# Binder design notes: a bacterial NAD(P)-dependent dehydrogenase

The most distinctive residue of this site is an isoleucine in a short strand near the target's N-terminus. It offers a greasy side chain to one binder strand and its backbone to another. The target is a bacterial NAD(P)-dependent dehydrogenase of the short-chain alcohol dehydrogenase family, and the sequence shown may be only one of its domains. The binder is an 86-residue minibinder. Nothing here was tested at the bench: the structures and all the effects on binding are model predictions.

Target sequence: MDVLINSAGIAALAPAEELSLDAWNRTMAVNLSGTFFMSQAVGRHMLAAGRGKIINLASQAASVGLVEHAAYCASKAGVVGLTKVLATEWAGRGVTANCISPTVVLTDLGRKAWAGEKGEAAKREIPVGRFALPREVAGAALFLASGASDMINGADLVVDGGYTIR

Starting binder sequence: MKLPEKLTLTVFVLEDGDLPVAIVEVEDDEDDDDVELNVSVLFRKDGIFFNIFGEGLPDPYVVPITIEEAKKKKFTVTKDELKPLD

Predicted starting complex, target first:
């Protein structure tokens, strides 16, 4: 019946030794704490209804280290972890929770952030050789929102062209 | 914490077609950099909603959206347009 999609994500890029406390705290507050407490609050309503699906956008950063992404990587790894807890605790009451972990997605922000040689170098590290299109991530979300995914719970559906398998 | 009188949301639609998957950011009024509200998309039988929550709120607040509104880069909502989640 109800499907919640949490897509909160900010990144404060800095070398690890230069990342400020404020940038760290804000990234953790938005990406991790925000995802959890939104899931908790909506999840109470889903549990009362006895059904619901939660889809949390994580990232390739949840499973690999990206240069200058210390807070982002930590926050997205935390999203994968908290999703497993929700999945474990809530499935007996009709609520499932899953992640999607994309590579760079070609939204307007993604195109701007990864323009130039930085982006070309990043594409070379992806076996498919390109970034994801928004509709490719949306397709994964649509599948996880559907009844075809009822036995998928606590999973991280990777949409990254093979980036994180190597 | 209380809801601000006006929220401006930056919307990133990840899906073409009839299922918008939004990456949404809250933009503060110029005078309140400490507001920590999160936005999510909630799909229900009766529609699609932006779902707004943060520390200090008793429950999430929602505003209905159309797919066309979800596809805009910016979406502005006033406090009066927000309703408690039921």
């Amino acid at each position: 019946m109800d499907v919640l999609i949490n897509s909160a994500g900010i990144a404060a890029l800095a070398p690890a030794e230069e990342l400020s406390l404020d940038a760290w705290n804000r990234t953790m507050a938005v990406n991790l704490s925000g995802t959890f407490f939104m899931s908790q609050a909506v999840g109470r309503h889903m549990l009362a209804a006895g059904r619901g699906k939660i889809i949390n956008l994580a990232s390739q950063a949840a499973s690999v280290g990206l240069v200058e992404h210390a807070a982002y990587c930590a926050s997205k790894a935390g999203v994968v972890g908290l999703t497993k807890v929700l999945a474990t605790e809530w499935a007996g009451r009709g609520v499932t929770a899953n992640c999607i972990s994309p590579t760079v997605v070609l939204t307007d922000l993604g195109r701007k952030a990864w323009a130039g040689e930085k982006g070309e170098a990043a594409k070379r590290e992806i076996p498919v050789g390109r970034f994801a299109l928004p509709r490719e991530v949306a397709g994964a979300a649509l599948f996880l929102a559907s009844g075809a995914s009822d036995m998928i719970n606590g999973a991280d559906l990777v949409v990254d062209g093979g980036y994180t398998i190597r | 914490m209380k809801l601000p009188e006006k929220l401006t949301l930056t919307v990133f639609v990840l899906e073409d077609g009839d299922l918008p998957v939004a990456i949404v950011e809250v933009e503060d009024d110029e005078d309140d950099d400490d507001v920590e509200l999160n936005v999510s998309v909630l799909f229900r039988k009766d529609g699609i909603f932006f779902n707004i929550f943060g520390e200090g709120l008793p429950d999430p607040y929602v505003v209905p959206i159309t797919i066309e509104e979800a596809k805009k880069k910016k979406f502005t909502v006033t406090k009066d347009e927000l309703k408690p989640l039921d």

The isoleucine is the target's I5. In the starting design, binder V41 and F43, both in strand 3, paired backbone to backbone with the target's I5 and V3. Binder V21 and F43 also rested on the I5 side chain. Around this core, binder L19 touched the target's L142, F53 covered F37, M38 and A41, and N38 hydrogen-bonded to the backbone of V30. Each variant below was built on the working design, meaning the best one so far.

## 1. L19→I + D59→L

The model suggested that L19→I + D59→L left affinity for the target much lower than before. In the working design, L19 in strand 2 lay against the target's L142, and D59, in a loop, hydrogen-bonded to H45. Isoleucine kept the first site nonpolar, while leucine removed the polar group from the second. Neither new side chain could be placed reliably, so the contacts don't show which change mattered. The working design stayed as it was.

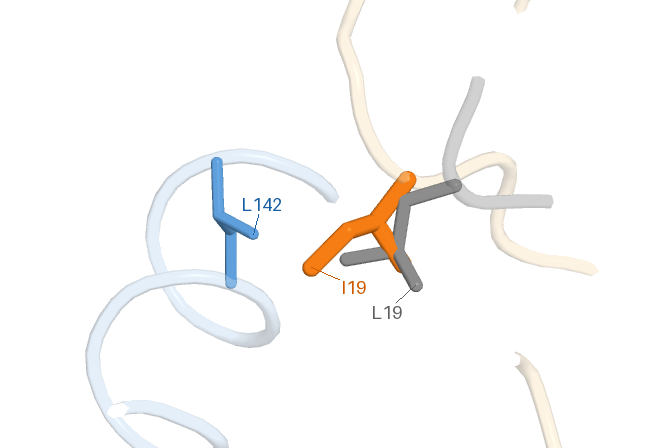
Close-up of L19→I beside the target's L142, with the variant laid onto the earlier design's pose; the old side chain is gray, the new one orange and the target's residue blue. Here and below, any dashes link polar atoms that lie close in one sampled model; the text goes by what most predictions agree on, which may be fewer bonds.

## 2. L42→Y + K73→A

The binder bearing L42→Y + K73→A was predicted to engage the target less tightly than the working design did. L42, in strand 3, had covered the target's L4, and K73, in a loop, had formed a salt bridge with D108. Tyrosine brought a bulkier, partly polar ring to the first site, and alanine ended the charge pairing at the second. The model gave no dependable position for either. Losing the positive partner of D108 may have contributed. Neither substitution was kept.

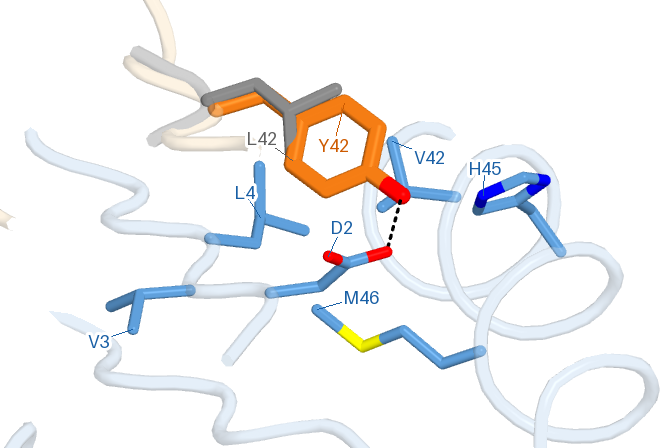
Close-up of L42→Y with the target's D2, V3, L4, V42, H45 and M46.

## 3. F12→E + F43→I + P60→L

In simulations of the complex with the target, the F12→E + F43→I + P60→L variant was predicted to bind less favorably than the working design. F12 in strand 1 had rested on the target's L109, F43 had touched V3 and I5 besides pairing with V3 through its backbone, and loop residue P60 had met A41. The new contacts could not be modelled with confidence. One plausible factor is the charged glutamate, a poor match for nonpolar L109, but the three substitutions were not separated. The working design was unchanged.

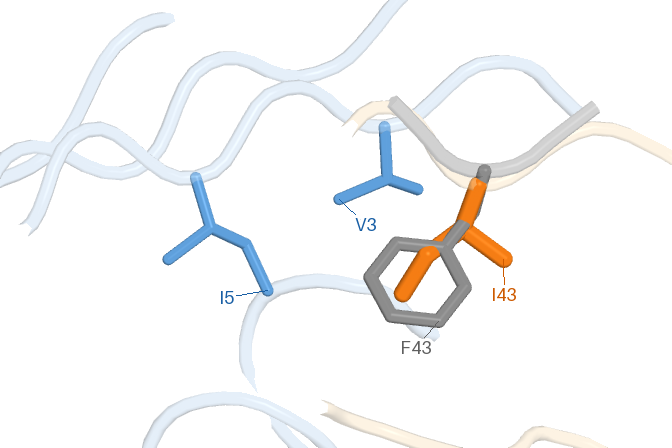
Close-up of F43→I with the target's V3 and I5.

## 4. L42→F + F53→L

With L42→F + F53→L, the binder appeared in the model to bind the target much less tightly. L42 had sat against the target's L4. F53, in strand 4, had spread its ring over F37, M38 and A41. The variant put an aromatic ring at the first position and took one away from the second, and neither replacement settled into a trustworthy placement. Leucine is smaller than phenylalanine and probably covers that helix less well. Both substitutions were dropped.

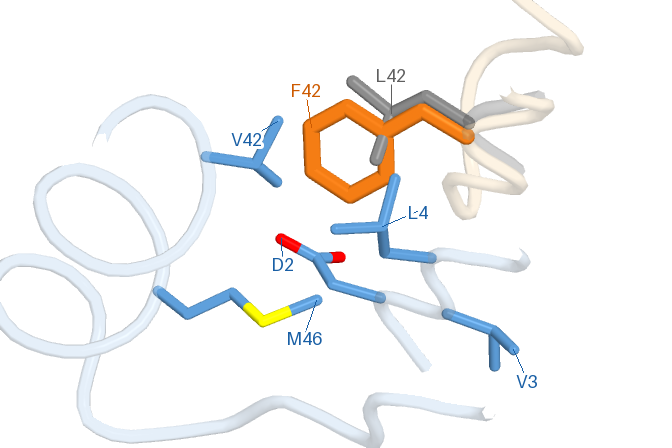
Close-up of L42→F with the target's D2, V3, L4, V42 and M46.

## 5. L14→E + F43→I + E55→V

The model suggested that L14→E + F43→I + E55→V left affinity for the target higher than before. L14 in strand 1 had made only glancing contact around the target's R135 and A138; glutamate lay firmly against both. I43 kept the backbone pairing with V3 and the contact with its side chain, but gave up I5. At loop position 55, glutamate had touched nothing steadily, whereas valine met A29.

Elsewhere, L19 reached A145 and S146, and D16 reached L142, while D59 lost its hydrogen bond to H45. A negative charge near R135 is a likely benefit, though the substitutions were not tested apart. All three were carried forward.

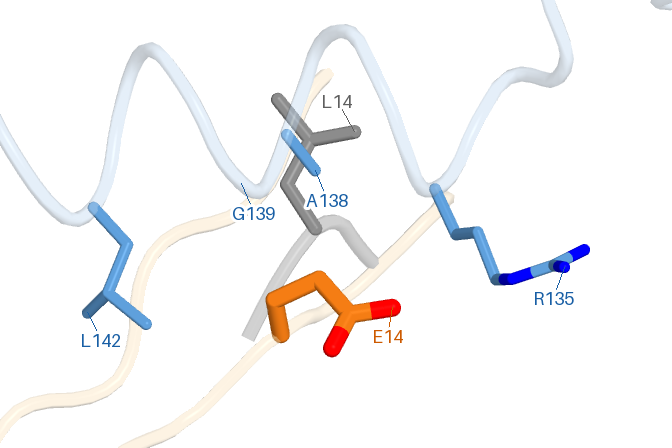
Close-up of L14→E with the target's R135, A138, G139 and L142, the old binder laid onto the new pose.

## 6. E14→Q + V39→T

The binder bearing E14→Q + V39→T was predicted to engage the target much less tightly than the working design did. E14 had lain against the target's R135 and A138; the uncharged glutamine shifted to G139 instead. V39, in strand 3, had brushed S7 and A8, and threonine did little more, adding a faint touch on N6. L19 also lost S146, and I43 lost its side-chain contact with V3. The missing negative charge near R135 is a reasonable suspect. The working design kept E14 and V39.

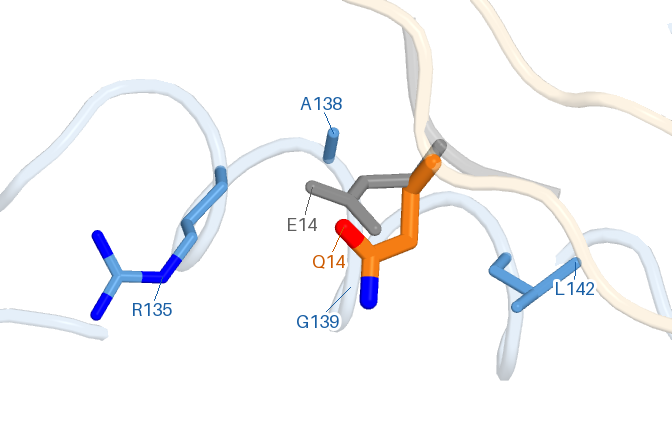
Close-up of E14→Q with the target's R135, A138, G139 and L142.

## 7. V35→F + N51→R

In simulations of the complex with the target, the V35→F + N51→R variant was predicted to bind about as favorably as the working design. Loop residue 35 had no steady target contact as either valine or phenylalanine. In strand 4, N51 had touched the target's M38, and arginine kept that contact while adding V42. S40 also gained a hydrogen bond to N6, but N38 lost G34 and F53 lost F37. These gains and losses may simply have offset one another. The working design was not replaced.

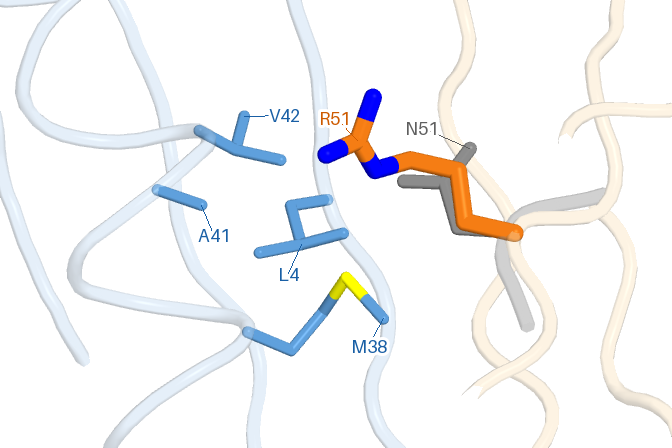
Close-up of N51→R with the target's L4, M38, A41 and V42.

## 8. E25→I + I43→Y

With E25→I + I43→Y, the binder appeared in the model to bind the target less tightly. E25, in strand 2, had hydrogen-bonded to the target's T107 and touched L109. Isoleucine kept only a nonpolar contact with T107. Y43 preserved the backbone pairing with V3 and reached I5 as well, yet V21 lost I5 and L19 lost S146. Giving up the polar link to T107 probably hurt, though the paired change prevents a firm assignment. The working design retained E25 and I43.

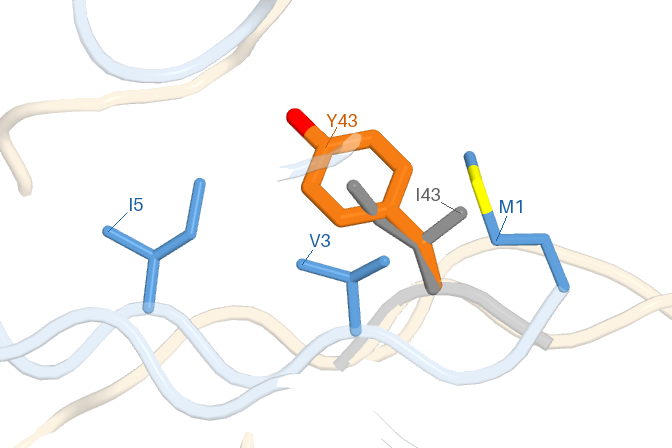
Close-up of I43→Y with the target's M1, V3 and I5.

## 9. E14→D + F53→V

The model suggested that E14→D + F53→V left affinity for the target much lower than before. E14 had rested on the target's R135 and A138, and F53 on G34, F37 and M38. Aspartate kept the negative charge on a shorter side chain, and valine replaced a broad ring with a small branched group. The model was unsure where either would sit. Both are smaller than what they replaced, so lost reach and coverage are plausible causes. The substitutions were set aside.

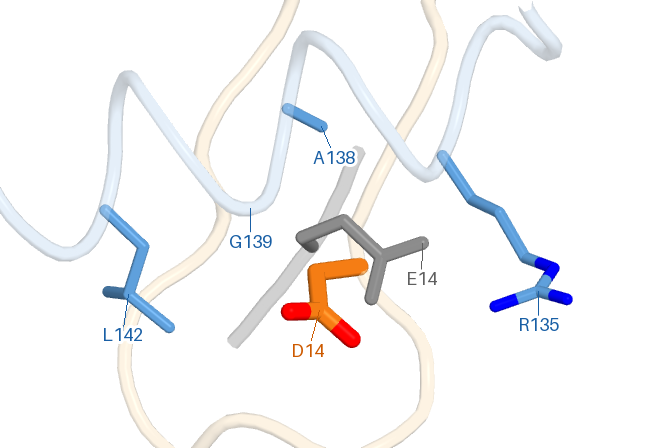
Close-up of E14→D with the target's R135, A138, G139 and L142.

## 10. L19→F + S40→V

The binder bearing L19→F + S40→V was predicted to engage the target much less tightly than the working design did. L19 had nestled against the target's L142, A145 and S146, while S40, in strand 3, had touched N6 and M38. The variant placed a larger aromatic ring at the first site and a nonpolar side chain at the second. No reliable contacts emerged for either. Phenylalanine may be too bulky for the space leucine filled, but the two effects cannot be divided. The working design did not change.

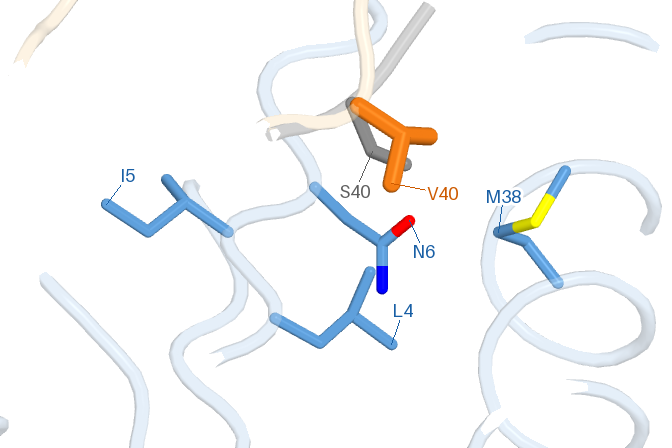
Close-up of S40→V with the target's L4, I5, N6 and M38.

## 11. L42→V + D86→E

In simulations of the complex with the target, the L42→V + D86→E variant was predicted to bind less favorably than the working design. L42 had covered the target's L4; the shorter valine left it and touched the target's V42. At the C-terminus, residue 86 kept its backbone hydrogen bond to H45 with either acid. K73 regained a salt bridge with D108, but E25 lost L109. The lost cover over L4 may have outweighed the new charge pairing. L42 and D86 remained.

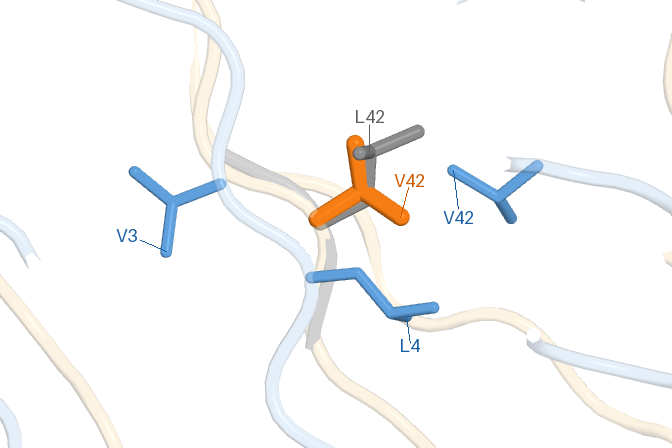
Close-up of L42→V with the target's V3, L4 and V42.

## 12. E25→I + D86→Y

With E25→I + D86→Y, the binder appeared in the model to bind the target much less tightly. E25 had hydrogen-bonded to the target's T107 and touched L109, but isoleucine only grazed S7. D86 had used its backbone to hydrogen-bond to H45; Y86 lay against that histidine without the bond. V21 also lost I5, and S40 lost M38. The loss of polar contacts at both sites fits the result, without showing which counted more. Neither substitution was adopted.

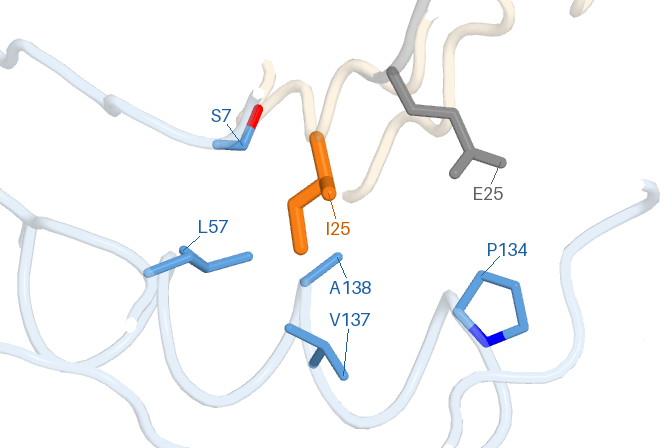
Close-up of E25→I with the target's S7, L57, P134, V137 and A138, the old binder laid onto the new pose.

## 13. N38→M + P60→L

The model suggested that N38→M + P60→L left affinity for the target higher than before. N38, in strand 3, had hydrogen-bonded to the backbone of the target's V30 and touched G34. Methionine gave up that bond and lay across N6, A8 and G34. L60 kept P60's contact with M38 but lost A41, which L85 also lost. The longer, nonpolar M38 of the binder probably made up for the missing hydrogen bond, although P60→L came with it. Both substitutions joined the working design.

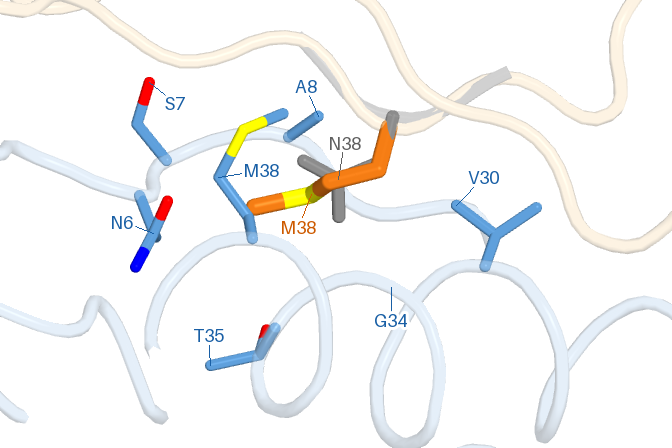
Close-up of N38→M with the target's N6, S7, A8, V30, G34, T35 and M38.

## 14. E36→D + E81→Q

The binder bearing E36→D + E81→Q was predicted to engage the target more tightly than the working design did. Loop residue E36 had touched the target's R26, and aspartate added a salt bridge. Nearby D34 formed one with R26 too. Residue 81, also in a loop, had no steady target contact before or after. Binder M38 gained T35 but lost N6. The stronger charge pairing at R26 is the likeliest explanation the contacts offer. Both substitutions were carried forward.

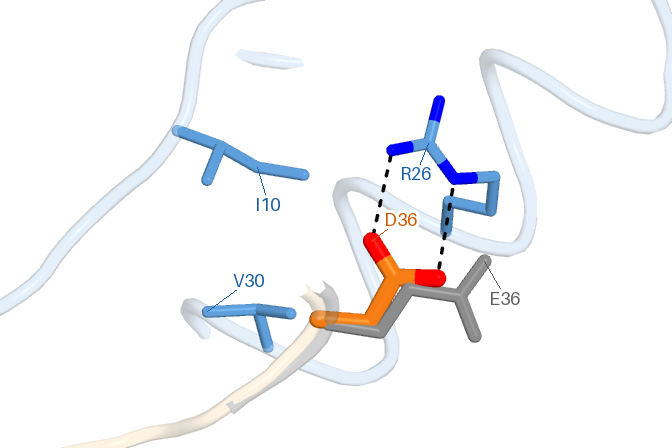
Close-up of E36→D with the target's I10, R26 and V30.

## 15. L19→I + V24→A

In simulations of the complex with the target, the L19→I + V24→A variant was predicted to bind much less favorably than the working design. L19 had touched the target's L142, A145 and S146; isoleucine kept only a slight contact with L142. V24, in strand 2, hydrogen-bonded to S7 through its backbone, and A24 did the same. E25 lost its hydrogen bond to T107, and D34 lost its salt bridge with R26. Poorer filling of the space beside L142 may have contributed. The working design kept L19 and V24.

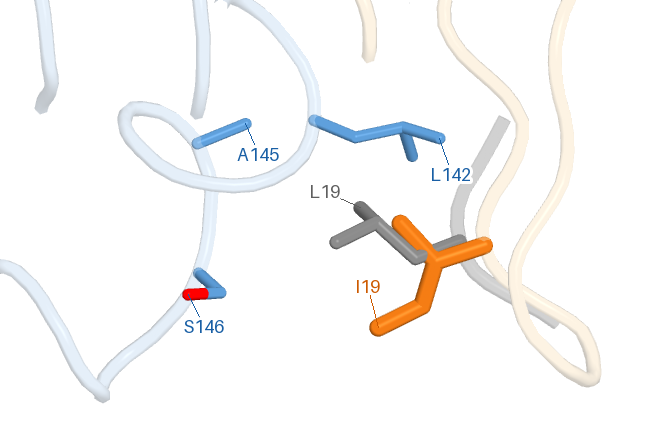
Close-up of L19→I with the target's L142, A145 and S146.

## The final design

The overall best was the working design from variant 14, predicted to bind far better than the starting design. It carried L14→E, E36→D, N38→M, F43→I, E55→V, P60→L and E81→Q.

Final binder sequence: MKLPEKLTLTVFVEEDGDLPVAIVEVEDDEDDDDVDLMVSVLIRKDGIFFNIFGVGLPDLYVVPITIEEAKKKKFTVTKDQLKPLD

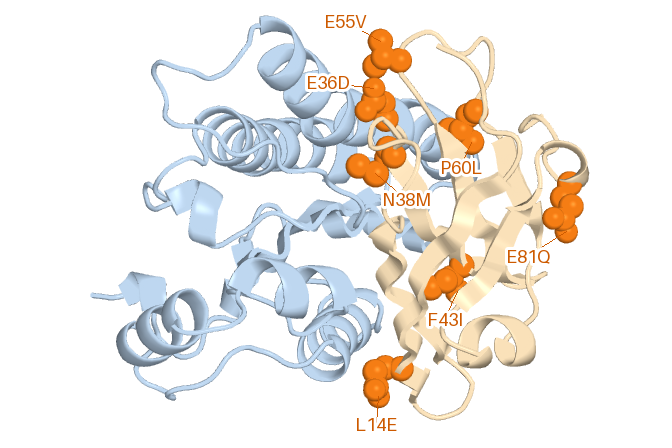
The whole final complex, with the target in pale blue, the binder in pale orange and the side chains that differ from the start as orange spheres.

## What this target wants from a binder

The predictions favored a binder strand pairing with the target's V3 and I5, as V41 and I43 did through their backbones. Around it, nonpolar side chains of the right size mattered. Leucine looked best at 19, against L142, A145 and S146, and at 42, against L4: every replacement tried there was predicted to be worse, though always alongside another change. Phenylalanine at 53, over G34 and F37, followed the same pattern when cut to leucine or valine. Position 43 was less clear, since isoleucine appeared both in a variant predicted to be weaker and in one predicted to be stronger.

Charge and polarity belonged at the edges. Glutamate at 14 suited the surroundings of R135, while glutamine and aspartate arrived in variants predicted to be much weaker. Acidic residues at 34 and 36 suited R26. Glutamate at 25 gave T107 a polar partner, and both variants with isoleucine there were predicted to fare worse. Methionine at 38 was favored beside A8, G34 and T35, with the caveat that it was tested only together with P60→L.

The predictions therefore advise against trimming F53, reshaping L19 or L42, or removing the acids that face R135 and T107. Because most substitutions were tested in combination, these are leanings to check one change at a time.